Tuning a minibinder against an ASCH domain protein

The binder covered a surface of the target, an ASCH domain-containing protein from Streptosporangiales, that ran from a helix with exposed hydrophobic side chains, across a strand bearing charged residues, to a largely nonpolar pocket.

Target sequence: MIADPKHFYRSYTTQELNRLMTSRPAAHVAPRAREMNLYRRYFDLVANGTKTIEVRVQYPNLRNLAVGNHIRFVCGRDDALTRVKRVARYTSFEEMLDAEGPQRVDPTSPRDLQLTNIRHIYGPEKEALGVLAIEIELLDASAS

Starting binder sequence: SEEKEEVYQRHLKKMRKYMTPRMIEDVRRNFDRLVAQGVSKEEIEEILKNLAQEIMDRHQPGY

Structure prediction before any mutation:
Amino acid sequence: MIADPKHFYRSYTTQELNRLMTSRPAAHVAPRAREMNLYRRYFDLVANGTKTIEVRVQYPNLRNLAVGNHIRFVCGRDDALTRVKRVARYTSFEEMLDAEGPQRVDPTSPRDLQLTNIRHIYGPEKEALGVLAIEIELLDASAS
Amino acid sequence: SEEKEEVYQRHLKKMRKYMTPRMIEDVRRNFDRLVAQGVSKEEIEEILKNLAQEIMDRHQPGY
Repeated sequence: MIADPKHFYRSYTTQELNRLMTSRPAAHVAPRAREMNLYRRYFDLVANGTKTIEVRVQYPNLRNLAVGNHIRFVCGRDDALTRVKRVARYTSFEEMLDAEGPQRVDPTSPRDLQLTNIRHIYGPEKEALGVLAIEIELLDASAS
Repeated sequence: SEEKEEVYQRHLKKMRKYMTPRMIEDVRRNFDRLVAQGVSKEEIEEILKNLAQEIMDRHQPGY
């Protein structure tokens, strides 16, 4: 369905890059959360507190993801700040969904549809990197 | 500054495939500013490592 998600999420603005490369003095005051993109549907589930498991593959930059880290999920102009509660590793999306419970990943879809959708996002080559289930806690659900 | 340039090129190589030409220009401009301000090689490397991680994390939406 989504033909080129890279096009949707590739760019940073000049101001964002300036901020990322100039935020040294504030390193102790507000450590920036790791930012992660989500498609609108799954972002909305995180933001309303009903999706508590985020699924990723184990890219090298995620090997150090740990309990207590923050993740700021981003969709368009919206974000949702979360805290990592647990990181679990699996060899396949099937194993992960069976172990974690599909309702925690996407409470609006049955397991087999979730598996199909996850594999549309990630090909078999990416699944072979290893699957991460990241349990998250929404930090600021009461913001108006 | 030759050491700082080597650090810049090494880290740019890691993240270049996730960047538009405008992003590359912006990162270069910021790197040149940090060098002109006398920022140490070690701090410049930390900044570039963090930037590369953020760019790669943002690149791929998840489920």

All structures and binding changes described here were computed, not measured in the laboratory.

In the starting model, the second and third helices of the 63-residue binder lay against target L17, L20 and M21. The end of the third helix met target R34 and E35, and the tail reached the pocket around target Y42, V105 and I118. Each candidate carried replacements made in the best design so far, called the parent, and was compared with it.

The first candidate combined Y18W and G62W. Y18, in the binder's first helix, had no lasting target contact, while G62, in the tail, shared a backbone hydrogen bond with target N37. With both replacements, binding was expected to decrease relative to the parent. The candidate could not be placed reliably on the target. Tryptophan may have crowded the tail, though the two effects could not be separated.

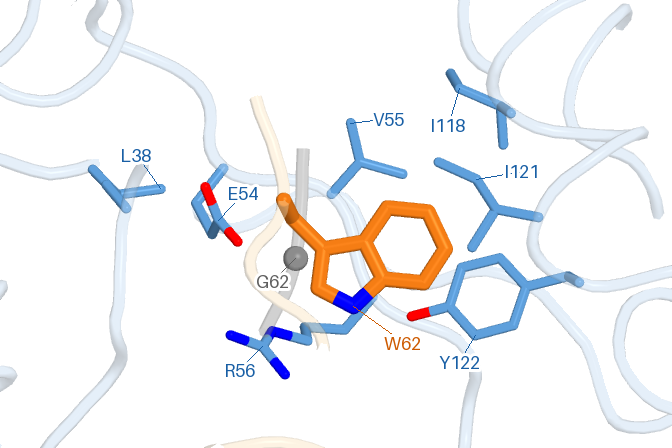
G62W is shown with the old residue in gray, the new one in orange and target residues, including V55, R56 and Y122, in blue. Each close-up shows one of several predicted models, with close polar atoms joined by dashes; only those that persist from model to model count as bonds in the text.

Next came V27I and L48E. V27, in the second helix, rested on target L17 and M21, and L48, in the third, grazed M21. Following these replacements, the binder was predicted to bind more weakly. No dependable model of the complex emerged. Extra bulk or a new charge beside the hydrophobic patch could have been responsible.

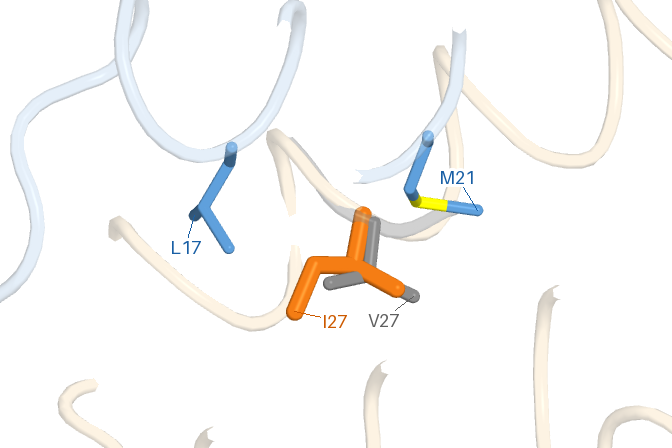
V27I is laid onto the parent's pose beside target L17 and M21.

G62S changed only the tail glycine that bonded to the backbone of target N37. The complex was predicted to be less stable, and its geometry was uncertain. Since even a small side chain was unfavorable, the tail may have needed glycine's compactness or its unusual freedom of backbone angles.

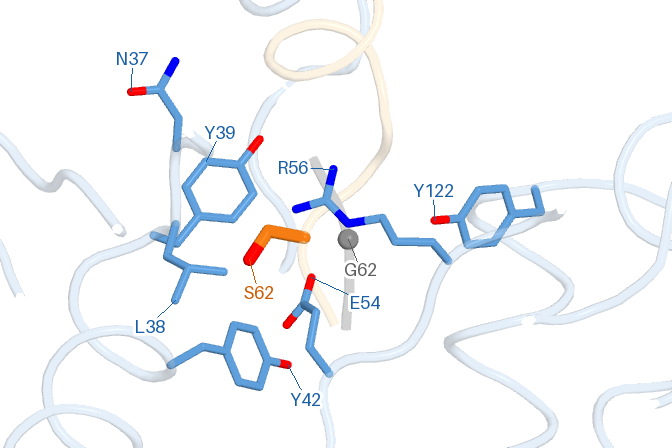
G62S is shown near target N37, L38, Y39 and Y42.

Y18W was then paired with I47D. Y18 lacked a steady partner on the target, whereas I47, in the third helix, leaned on target M21. In prediction, the pair was a setback. No trustworthy pose was found. Aspartate would be a poor partner for methionine, but Y18W was never tested alone and may have contributed.

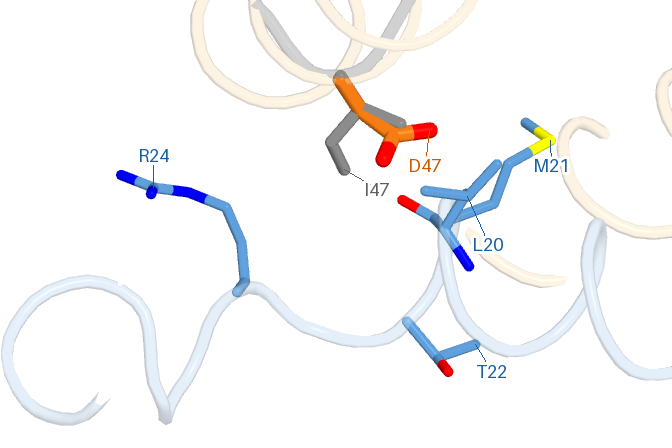
I47D is overlaid on the parent's pose near target L20, M21, T22 and R24.

Y63L replaced the binder's terminal tyrosine, which sat among target Y42, V55, V105, I118 and I121 and hydrogen-bonded to target D106. In this candidate, the modelled interaction was weakened. The binder's position was unresolved, but leucine, shorter and without a flat ring or hydroxyl, probably filled the pocket less well.

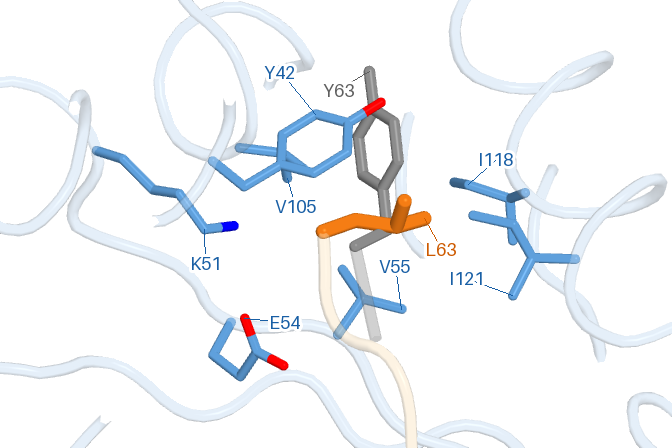
Y63L is shown among target Y42, V55, V105, I118 and I121.

Another candidate joined T20S to R58L. T20, in a binder loop, brushed target S11. R58, in the third helix, lay against target Y12 and formed salt bridges with target E16 and E35. The replacements rendered the binder less sticky in the prediction. No reliable pose resulted. Losing the positive charge between two glutamates was a plausible cause, although T20S could not be excluded.

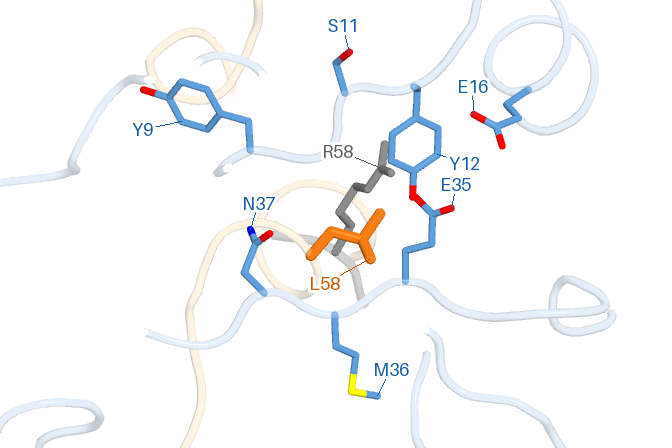
R58L is shown with target Y12, E16, E35 and N37.

V27F and M56E altered the valine resting on target L17 and M21 and a third-helix methionine touching target N61. Once both were made, binding was expected to fall below the parent's. The new contacts could not be established. Both candidates that enlarged V27 fared worse, suggesting limited room, but each carried a second replacement.

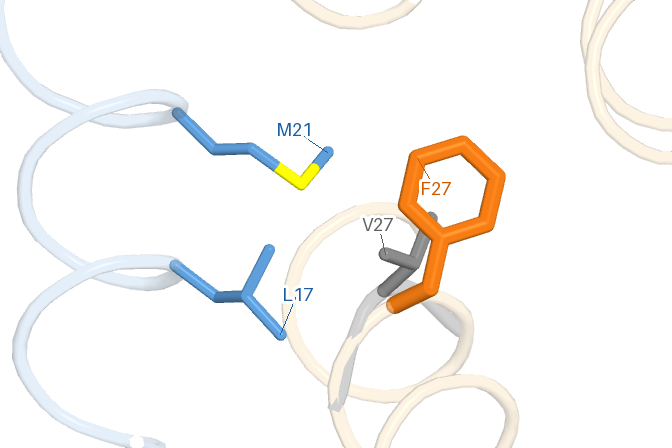
V27F is superimposed on the parent's pose next to target L17 and M21.

Q53F put an aromatic ring in place of a third-helix glutamine that lay against target R34. The binder was predicted to bind about as strongly as before. The phenylalanine settled against target Y59 and P60 instead, apparently trading one contact for others of similar worth. The starting design remained the parent.

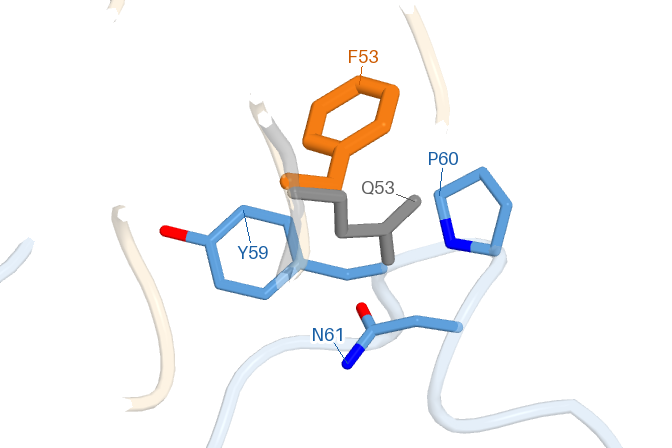
Q53F is shown near target Y59, P60 and N61, with the old binder laid onto the new pose.

K17E reversed a charge in the first helix, at a position with no steady target contact. Following this replacement, the complex was predicted to be far more stable, and the candidate became the parent. E17 made no steady contact either. Elsewhere, binder Q53 gained a hydrogen bond to target N64, binder E54 bonded to target Y12 through its side chain instead of its backbone, and binder R58 shifted from target Y12 to R10. These shifts did not clearly explain so large a gain. Lowering the positive charge of a stretch rich in lysine and arginine may have helped indirectly.

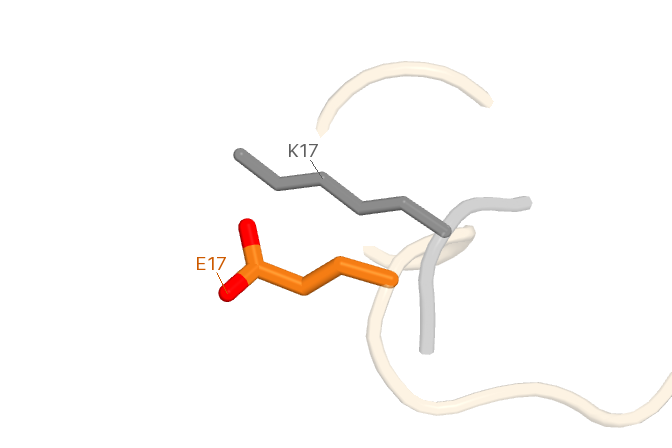
K17E is shown with no target residue close enough to be drawn.

On this parent, E54K and I55R changed neighbors in the third helix. Binder E54 hydrogen-bonded to target Y12 and touched target L20, while I55 only skimmed Y12. The predicted result was a setback. K54 kept the L20 contact but lost Y12, against which R55 now lay, and the bond from binder Q53 to target N64 disappeared. Two long, positive side chains may have been a poor match for this partly hydrophobic spot.

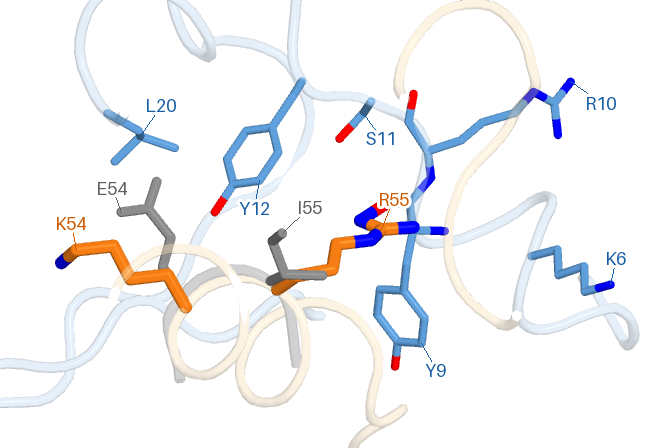
E54K and I55R are shown with target K6, R10, Y12 and L20.

N50D placed an acid at a third-helix position that had no lasting target contact. The modelled interaction was preserved, and the parent was kept. D50 just reached target R24, probably too loosely for the opposite charges to matter.

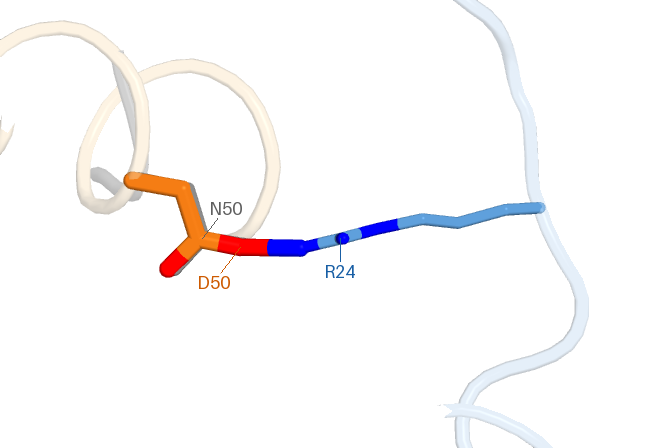
N50D is shown beside target R24.

D57N swapped an acid for its amide in the third helix. D57 formed a salt bridge with target R34, touched target M36 and hydrogen-bonded to target N61. The replacement was predicted to make the binder far less sticky, and no convincing pose remained. Because asparagine is nearly the same shape as aspartate, the lost charge was the likely cause.

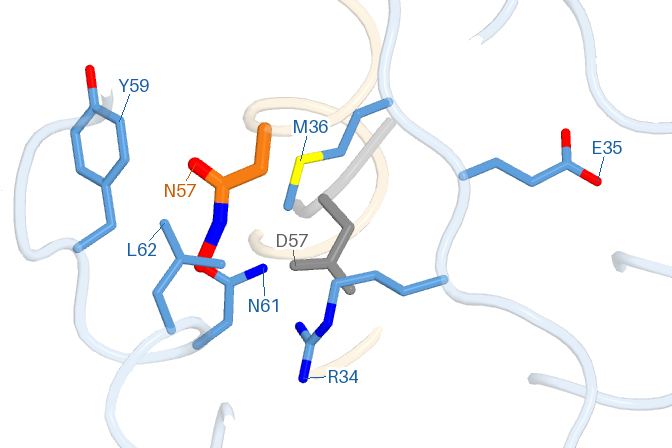
D57N is shown among target R34, M36 and N61.

Q53N and Y63F came together. Q53 touched target R34 and bonded to target N64, while Y63 occupied the pocket. With this pair, binding was expected to decrease sharply. The shorter N53 lay against target N61 instead. F63 stayed in the pocket but lost contact with target E54 and I121, and binder P61 lost its hold on target R56 and Y122. Either the shortened amide or the missing hydroxyl could have loosened this end of the binder.

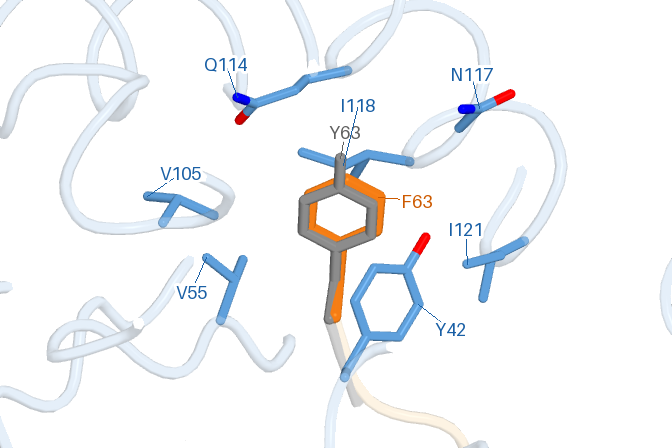
Y63F is shown among target Y42, V105, Q114, N117 and I118.

D57L put a hydrophobic side chain in place of the aspartate paired with target R34. Following this replacement, the binder was predicted to bind much more weakly. L57 rested on target N61 and L62, but the salt bridge was gone, and binder Q53 let go of target R34 and N64. Together with D57N, this suggested that neither similar shape nor added packing could stand in for the negative charge.

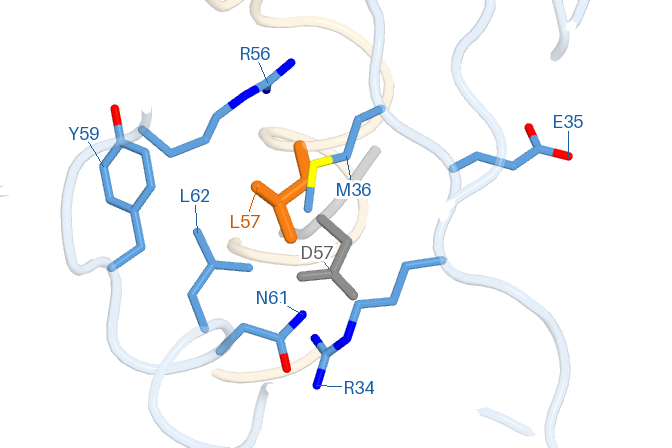
D57L is shown with target R34, M36, N61 and L62.

The next candidate carried R16P and E54A. R16, in the first helix, had no steady target contact, and binder E54 lay against target Y12 and L20, hydrogen-bonding to the tyrosine. The complex was computed to be more stable, and both replacements joined K17E in the parent. A54 still touched both target residues and bonded to Y12 through its backbone. Binder R58 regained contact with Y12 and a salt bridge to target E16. Trimming the glutamate may have freed R58 to settle there, though the proline's share was unknown.

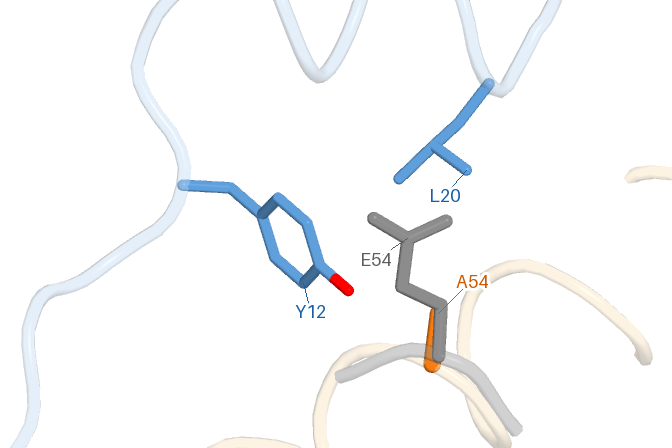
E54A is shown beside target Y12 and L20.

L34Y enlarged a second-helix residue that lightly touched target M21 and S23. In prediction, it was a large setback. Y34 hydrogen-bonded to the backbone of target M21, T22 and S23, but binder R33 lost its own bond to M21, and binder N30 and R22 no longer lay against target N18 and T13, respectively. The ring may have made its contacts at the expense of its neighbors, although that did not clearly account for the size of the loss.

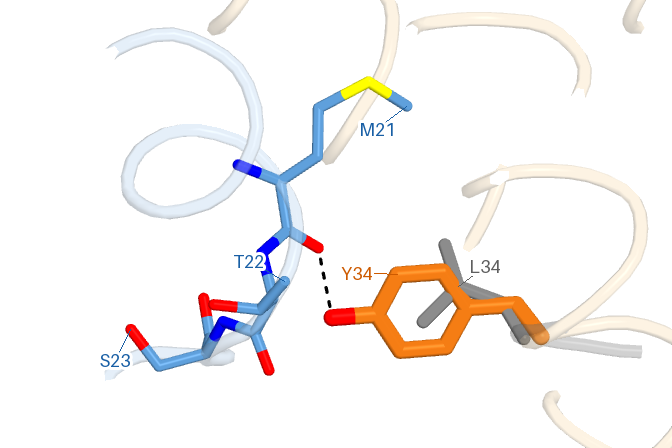
L34Y is shown next to target M21, T22 and S23.

L51V and H59A shortened two third-helix residues. L51 sat against target L20 and M21, and H59 against target Y9. In this candidate, the modelled interaction was strengthened, and it became the parent. V51 kept both partners, while A59 only grazed Y9. Binder V27 and I55 gained contact with target L17, and binder Y63 with target N117. Smaller side chains may have let the helices seat more closely, but neither replacement could be credited alone.

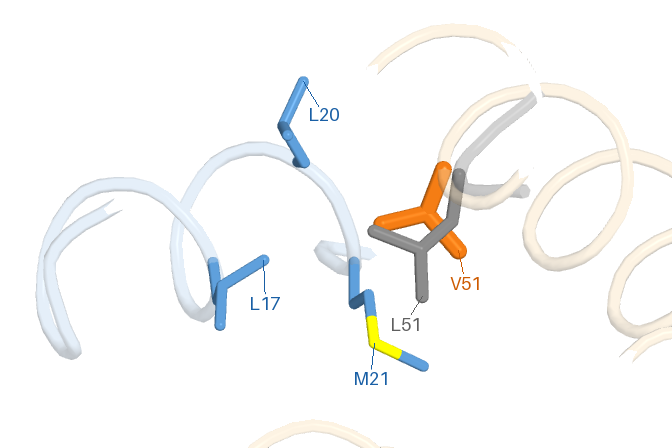
L51V is shown with target L17, L20 and M21.

M19Q was combined with R58V. M19, in a binder loop, brushed target K6. R58 lay against target Y12 and bridged target E16 and E35, despite the nearby positive charge of target R10. The pair left the binder far less sticky in the prediction, with no dependable pose. As with R58L, lost salt bridges were a likely reason, though again a second replacement was present.

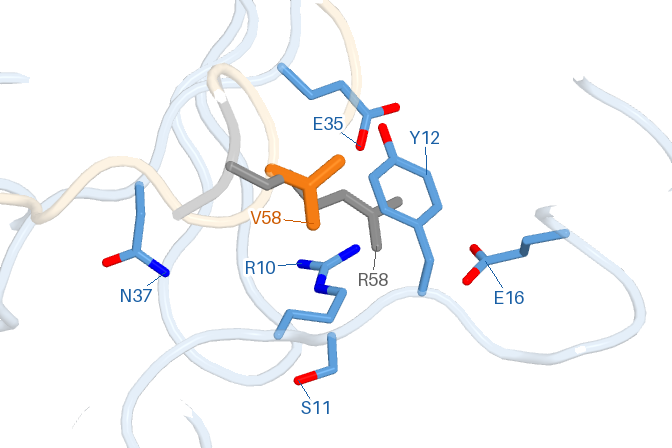
R58V is laid onto the parent's pose near target R10, Y12, E16 and E35.

D26E and E43D changed the lengths of two acids. D26, in the second helix, hydrogen-bonded to target T14 and touched target L17, while E43, in the third, bonded to target S23. With both replacements, binding was expected to decrease relative to the parent. E26 still touched T14 and L17 but lost the hydrogen bond, and D43 had no steady contact. These bonds apparently depended on reach, which keeping the charge did not preserve.

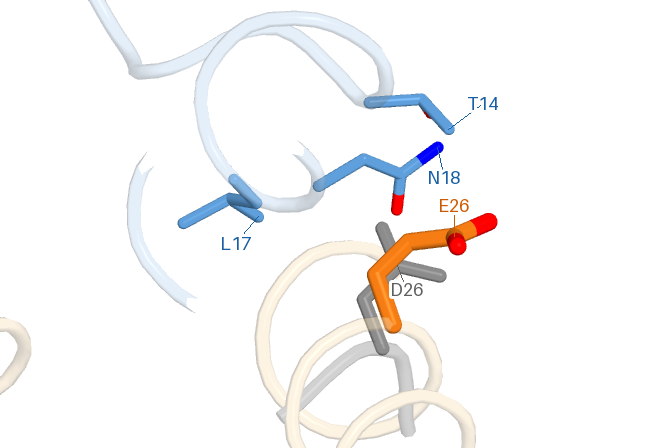
D26E is shown beside target T14, L17 and N18.

The best design overall carried R16P, K17E, L51V, E54A and H59A. It was predicted to bind far better than the starting design, and its interface was modelled with confidence.

Final binder sequence: SEEKEEVYQRHLKKMPEYMTPRMIEDVRRNFDRLVAQGVSKEEIEEILKNVAQAIMDRAQPGY

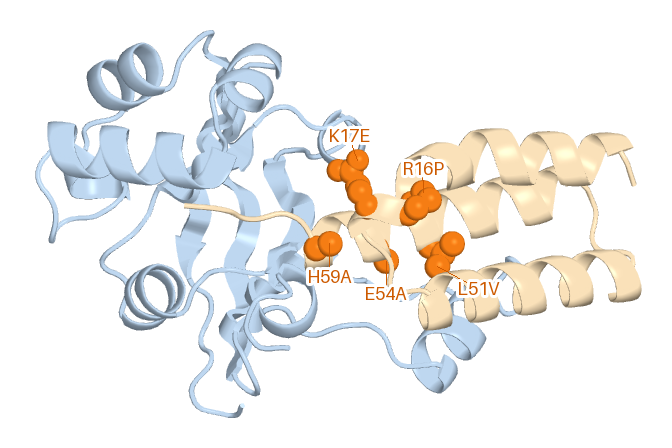
The final complex is shown with the target in pale blue, the binder in pale orange and the side chains that differ from the start as orange spheres.

The predictions favored a binder that answered the target's charged strand with opposite charges: aspartate at binder position 57 for target R34 and, on less direct evidence, arginine at 58 for target E16 and E35. In the tail, they favored glycine at 62 and a pocket-filling tyrosine at 63. Against target Y12, L17, L20 and M21, the preferred surface was nonpolar and of modest bulk, made of binder M23, V27, I47, V51, A54 and I55. Binder D26, E43 and Q53 bordered it with polar side chains of a length suited to bonding with target T14, S23 and N64.

Candidates fared worse in prediction when they neutralized binder position 57 or 58, added a side chain at 62, replaced Y63, or brought bulky rings or new charges against the hydrophobic helix, though several of these lessons rested on paired replacements. The predicted gains came instead from pairs that shortened side chains along the third helix and, most strongly, from a glutamate at binder position 17 that had no steady contact with the target.